The target is a FAS1-like dehydratase domain-containing protein from Bacillaceae.

Target sequence: MIKAGFITDTVAINVTREHVRKYAEAIGEENPIFHSLEAARNAGYANLVLPATYPTLFWQKIEIPWLKNQSPLIQTEQVFEYLEALVANQTYMCQITVLNVRQKERKLFSKNELRINRDGRTVATSNTTLMLVLE

Starting minibinder: MDLDDKKWVYVFMFDGNRHRIVNAPVDPDATDDEIADALAEVAESDEDRDEIREAYFSGNSVVLPDRSRRSLIEAFRAISKRYSIKDGILVPVQ

Here is the predicted structure of the unmutated complex.
């Protein structure tokens, strides 16, 4: 049973420039800060900026033991919040915590936080609400 | 729940450094009110319910045929067409 306070291991995640460019191309994002190192540096960033929805892919890199064999799972909500932009070739220490679980009739809503840390401080979060139908 | 016959509606609510996407599966023939209600199921207050419904009725949405990786990428493409980045924060284009 999914419970508030469940927490994953911490995972180190570092995104290459190539992966940033491929993602930006896939989502049609044309701003030069996602493609050109010179443009990103001129805008004040150390490297290519990750597009705002990129942390969705961080979820794939983190094992979440309590979600195994849960089917169907539906992402009903995603919230991205930034204190700093995320950049390529920077190591982020990432961990997922279950913030709360609520039931509405036959549906269970699990609100989960992916916390993205650099140098011991949180620089971004990616919160996802997962819904499953209870029987 | 049978998800094979559903369409997938995504709404976008972006405000400064906070970017929110809400989505729901709905019947292909669902009415606008039914779609808005399905999206608002995630809401934890009447105010949030109204905000989600307003995003839908204002047209800040995209409809996709399934929840495949391709369809998810198309939802994110819709986001990037609506917003750009200024000083590390998404802002509406136009």
């Amino acid at each position: 049973m999914i419970k508030a306070g469940f927490i994953t291991d911490t995972v180190a995640i570092n995104v290459t420039r190539e992966h940033v460019r491929k993602y930006a191309e896939a989502i049609g994002e044309e701003n030069p800060i996602f493609h050109s190192l010179e443009a990103a540096r001129n805008a004040g960033y150390a490297n290519l900026v990750l597009p705002a929805t990129y942390p969705t892919l961080f979820w794939q890199k983190i094992e979440i033991p309590w979600l195994k064999n849960q089917s169907p799972l539906i992402q009903t909500e995603q919230v991205f919040e930034y204190l700093e932009a995320l950049v390529a070739n920077q190591t982020y220490m990432c961990q997922i915590t279950v913030l709360n679980v609520r039931q509405k009739e036959r549906k269970l809503f699990s609100k989960n936080e992916l916390r993205i840390n650099r140098d011991g401080r949180t620089v971004a979060t990616s919160n996802t609400t997962l819904m499953l139908v209870l029987e | 729940m049978d998800l094979d016959d559903k369409k997938w509606v995504y709404v976008f609510m972006f405000d400064g450094n906070r970017h929110r996407i809400v989505n729901a599966p709905v019947d292909p023939d669902a009415t606008d009110d039914e779609i808005a209600d399905a999206l608002a199921e995630v809401a934890e207050s009447d105010e949030d319910r109204d905000e989600i419904r307003e995003a839908y009725f204002s047209g800040n949405s995209v409809v996709l045929p399934d929840r495949s990786r391709r369809s998810l990428i198309e939802a994110f493409r819709a986001i990037s067409k609506r917003y750009s980045i200024k000083d590390g924060i998404l802002v509406p284009v136009q």

All structures and binding effects described here were predicted by computation, not measured.

The first step was Asn23→Ser, in the binder's second strand. The asparagine paired backbone to backbone with the target's Thr76, rested against that residue, and hydrogen-bonded to the backbone of Gln75. My read on the prediction was no real difference in affinity, so the starting design remained the baseline. Serine gave up the packing but kept the hydrogen bonds, which suggested that a small polar side chain was enough.

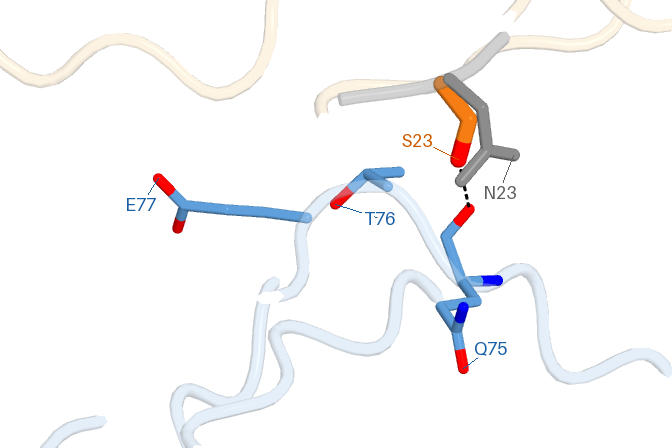
Asn23→Ser beside the target's Gln75, Thr76 and Glu77, with the old side chain gray, the new one orange and target residues blue. These views use one predicted model apiece and draw its polar contacts as dashes; the text counts only contacts that most of the models share.

Next came Glu41→Gln in the binder's first helix, where the glutamate formed a salt bridge with the target's Lys107 and a backbone hydrogen bond to Arg102. By the model's reckoning, the variant bound as well as the baseline, which stood. Glutamine lost those interactions but hydrogen-bonded to Lys107, so the charge seemed dispensable.

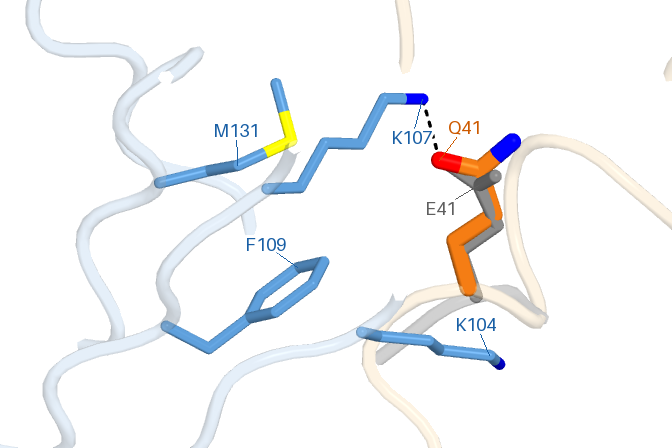
Glu41→Gln with the target's Lys104, Lys107, Phe109 and Met131.

Asn23→Lys put a long, positive side chain in place of the asparagine that contacted the target's Gln75 and Thr76. With lysine swapped in, the binder came out weaker in the prediction, and the change was dropped. Lysine lay against both residues and preserved the strand pairing, but the hydrogen bond to the Gln75 backbone was gone. That loss may have mattered, as may the binder's Val42 slipping off the target's Glu77 and Thr129.

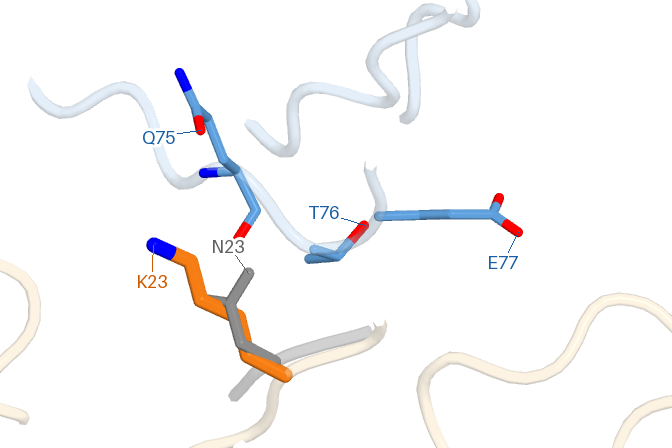
Asn23→Lys with the target's Gln75, Thr76 and Glu77.

In the binder's third helix, Phe76→Tyr added a hydroxyl to a ring that sat against the target's Ile27, Thr53 and Thr56. I read the computed affinity as essentially unchanged, and phenylalanine stayed. Tyrosine held on to Ile27 and Thr53 but not Thr56. The site apparently accepted either ring, with no partner for the hydroxyl.

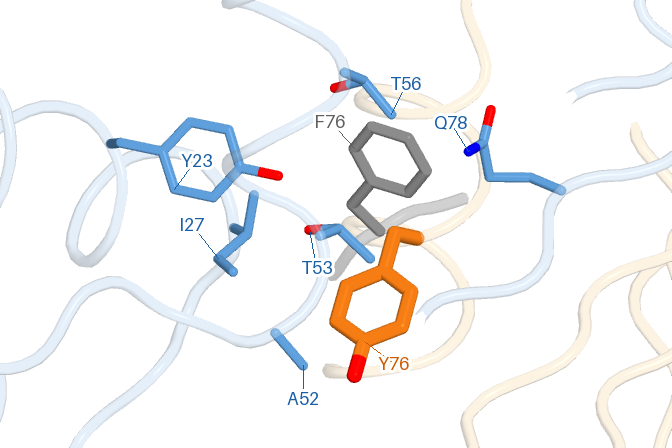
Phe76→Tyr with the target's Tyr23, Ile27, Ala52, Thr53, Thr56 and Gln78.

Asn23→Ala cut the side chain that reached the target's Gln75 and Thr76 back to a methyl group. The model made this a weaker binder than the baseline, and it was set aside. Of the residue's contacts, only the backbone pairing with Thr76 survived. Since serine was tolerated and differs from alanine by just a hydroxyl, the missing hydrogen bond to Gln75 was the likely cause.

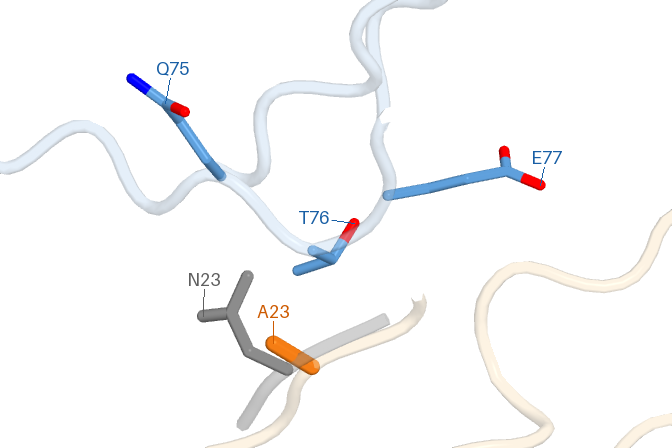
Asn23→Ala with the target's Gln75, Thr76 and Glu77.

Glu41→Ile replaced the binder's salt-bridge partner for the target's Lys107 with a branched hydrocarbon. With isoleucine in, predicted binding was much like the baseline's, so the swap was not kept. The new side chain leaned on the target's Phe109 instead. Nonpolar packing may have made up for the lost charge pair, or this position simply contributed little.

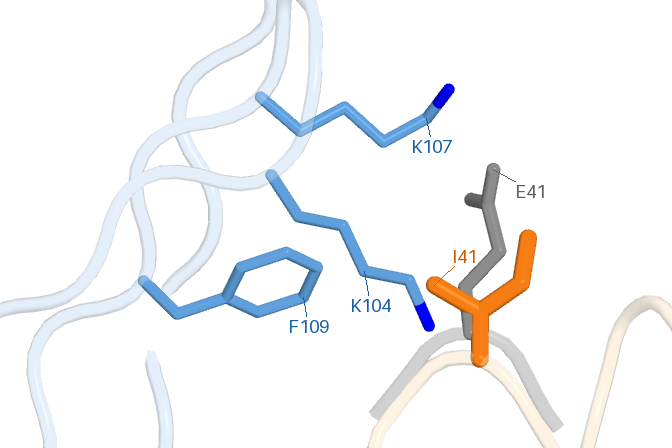
Glu41→Ile with the target's Lys104, Lys107 and Phe109.

Asn23→Gln lengthened by one carbon the amide that hydrogen-bonded to the target's Gln75 backbone and touched Thr76. My reading was probably no real change in predicted affinity, and asparagine remained. Glutamine kept the hydrogen bonds and lay against both residues. Length therefore seemed secondary: serine and glutamine reached the Gln75 backbone and held level, whereas lysine and alanine missed it and fell behind.

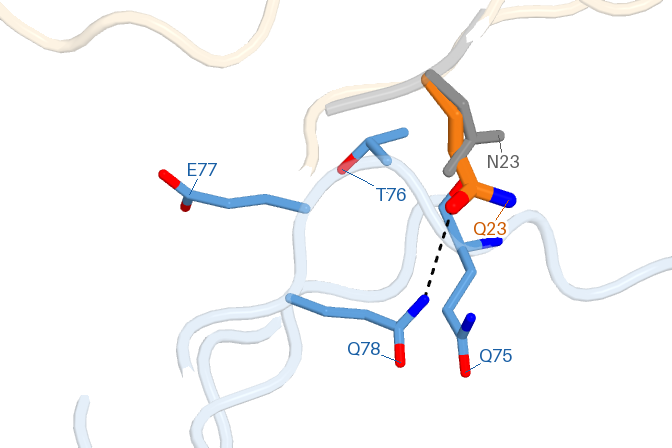
Asn23→Gln with the target's Gln75, Thr76, Glu77 and Gln78.

The next step, Tyr83→Leu, was in the binder's fourth strand, where the tyrosine had no consistent contact with the target. By the model's estimate the variant bound more strongly, and it became the baseline. Leucine only grazed the target's Ala52, hardly enough to explain the gain. Elsewhere, the binder's Ile21, Val42 and Ile79 settled against the target's Phe80, Thr76 and Thr53, respectively, while a few other contacts lapsed. Removing the bulky ring may have let the binder seat better.

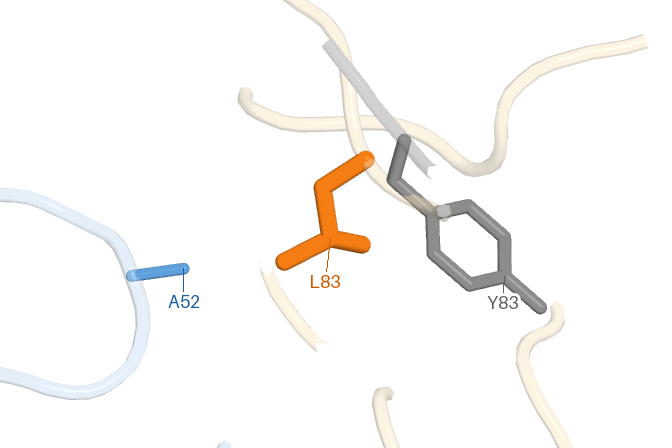
Tyr83→Leu with the target's Ala52.

Ile89→Val shortened a side chain in the binder's fifth strand that just brushed the target's Tyr45 and Tyr82. With valine there, the binder was expected to bind just like the baseline, and isoleucine was retained. Valine touched the target's Glu84 instead, apparently trading one peripheral contact for another.

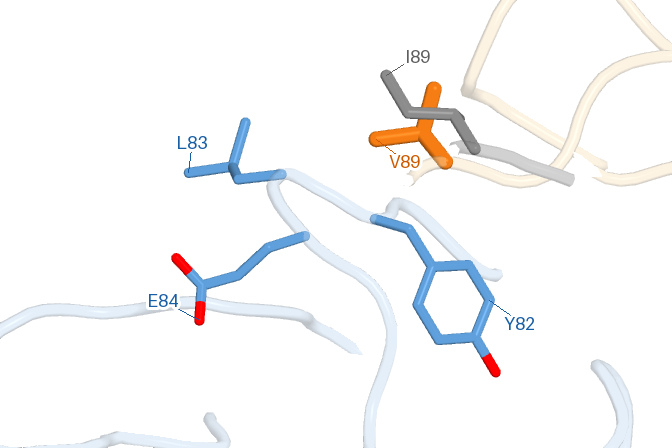
Ile89→Val with the target's Tyr82, Leu83 and Glu84.

Back in the binder's third helix, Ile79→Phe enlarged a residue that rested on the target's Thr53. My read on this one was a probable gain in computed affinity, and it was carried forward alongside Leu83. Phenylalanine still contacted Thr53, so no new partner explained the result. The broad ring may have filled the space near the target's Phe80 better than isoleucine did.

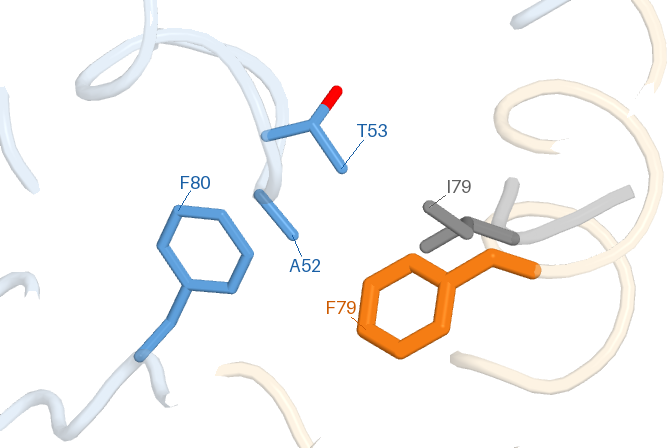
Ile79→Phe with the target's Ala52, Thr53 and Phe80.

Arg18→Phe changed a residue in the binder's second strand that lay across the target's Val79. The model judged the variant weaker than the baseline, so arginine stayed. Phenylalanine also lay on Val79, leaving the loss unexplained by contacts. Possibly a flexible, positive side chain suited the neighborhood of the target's acidic Glu81 better than a nonpolar ring.

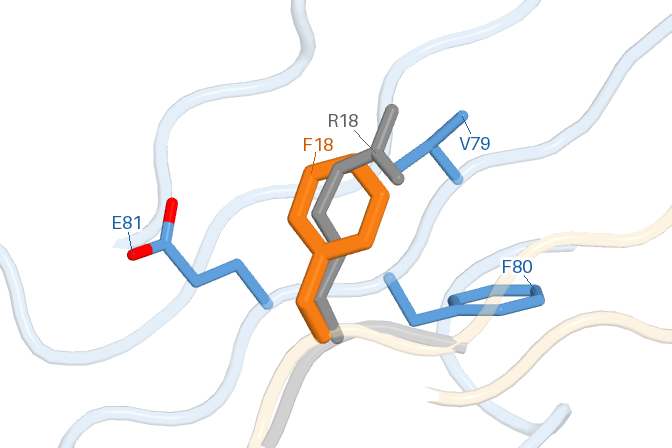
Arg18→Phe with the target's Val79, Phe80 and Glu81.

Further along that binder strand, Ile21→Asp altered a residue whose backbone paired with the target's Gln78. Swapping in aspartate left a weaker predicted binder, and it was discarded. The pairing held, and aspartate even added packing and a hydrogen bond to Gln78. I suspect these could not pay for stripping water from a charge near the target's Phe80, or for losing a residue well suited to a β-strand.

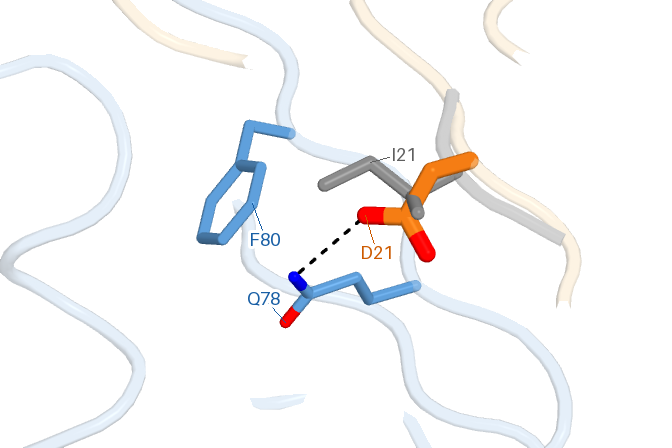
Ile21→Asp with the target's Gln78 and Phe80.

Ile85→Leu moved the branch point of a side chain in the binder's fourth strand that nestled against the target's Ile33, Phe34 and Tyr45. I took the prediction to show no real difference, and the baseline stood. Leucine made only glancing contact with the target's Asn31 and Ile33. That this cost nothing evident suggested isoleucine had been getting little from the patch.

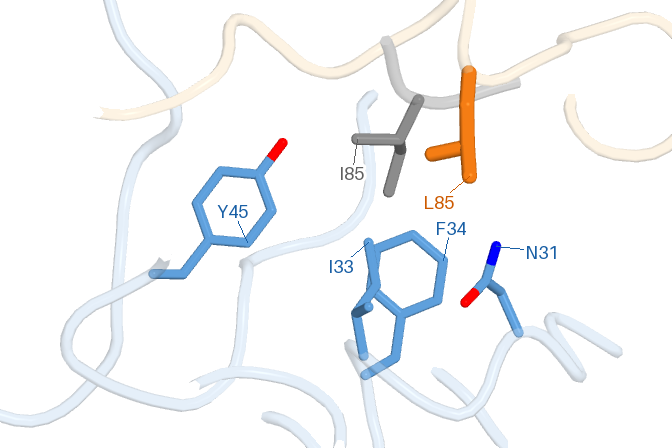
Ile85→Leu with the target's Asn31, Ile33, Phe34 and Tyr45.

Ile85→Trp put a much larger side chain at the same spot against the target's Ile33, Phe34 and Tyr45. By the model's reckoning it was a stronger binder, and it joined Leu83 and Phe79 in the baseline. Tryptophan kept Ile33 and Phe34, left Tyr45, and reached Val49, Tyr82, Glu84 and Ala85. Its indole probably covered a largely hydrophobic surface too wide for isoleucine or leucine, outweighing the loss of contacts from the binder's Asn17 and His19 to the target's Tyr82.

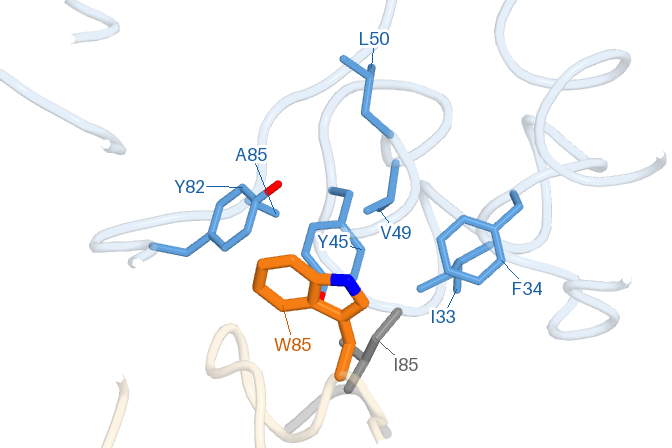
Ile85→Trp with the target's Ile33, Phe34, Tyr45, Val49, Leu50, Tyr82 and Ala85.

In a binder loop, Arg67→Tyr replaced a residue that hydrogen-bonded to the backbone of the target's Leu73. With tyrosine swapped in, modelled binding ended up about level with the baseline, so arginine was kept. Tyrosine rested on the target's Ile74 and hydrogen-bonded to the Gln75 backbone, seemingly an even exchange.

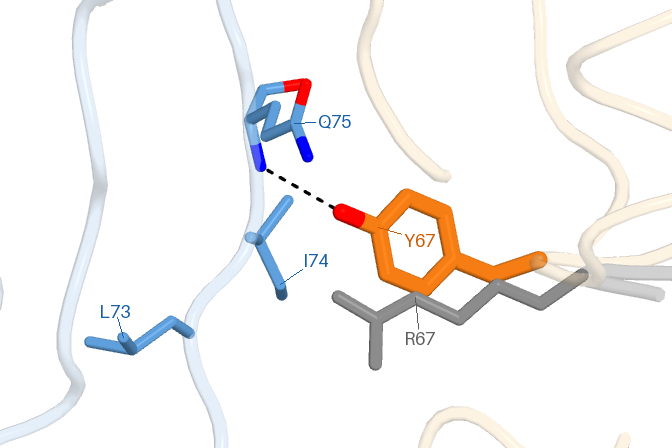
Arg67→Tyr with the target's Leu73, Ile74 and Gln75.

Phe79→Leu removed the binder ring that by now contacted the target's Phe80 as well as Thr53. My read was a probable loss of predicted affinity, and phenylalanine stayed. Leucine reached Thr53 but not Phe80, and the binder's Trp85 and Leu90 came away from the target's Tyr82, although its Asn17 regained that residue. With both isoleucine and leucine trailing phenylalanine, the site seemed to prefer a larger, aromatic side chain.

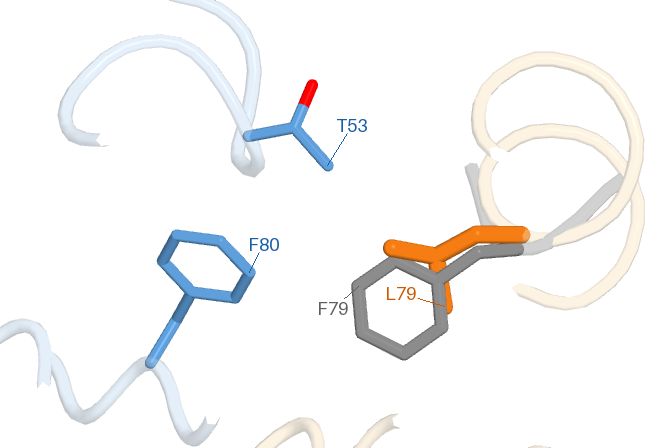
Phe79→Leu with the target's Thr53 and Phe80.

The best design overall carried Tyr83→Leu, Ile79→Phe and Ile85→Trp. It was predicted to bind far better than the starting design, with a confidently modelled interface.

Final sequence: MDLDDKKWVYVFMFDGNRHRIVNAPVDPDATDDEIADALAEVAESDEDRDEIREAYFSGNSVVLPDRSRRSLIEAFRAFSKRLSWKDGILVPVQ

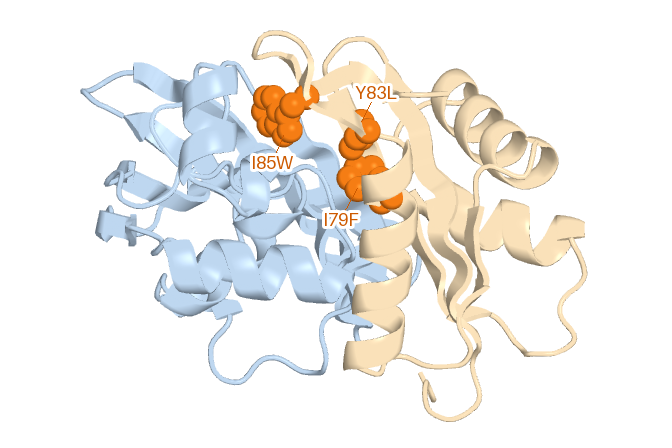
The whole final complex, with the target pale blue, the binder pale orange and the side chains that differ from the start as orange spheres.

For this target, the predictions favored a paired strand backed by aromatic packing. The binder's His19, Ile21 and Asn23 ran backbone to backbone along the target's Phe80, Gln78 and Thr76. Position 23 did best with a side chain able to hydrogen-bond to the target's Gln75 backbone, namely asparagine, serine or glutamine. The binder's Arg20 and Glu44 supplied salt bridges to the target's Glu77 and Lys111, though neither was varied.

The predicted gains all came in the binder's third helix and fourth strand: phenylalanine at 79 against the target's Thr53 and Phe80, tryptophan at 85 across the patch around Ile33, Phe34, Val49 and Tyr82, and leucine instead of tyrosine at 83. Binder position 76 accepted either phenylalanine or tyrosine, and positions 41, 67 and 89 tolerated the swaps tried. The models argued against alanine or lysine at 23, aspartate at 21, phenylalanine at 18, and shrinking the rings at 79 or 85 to aliphatic side chains.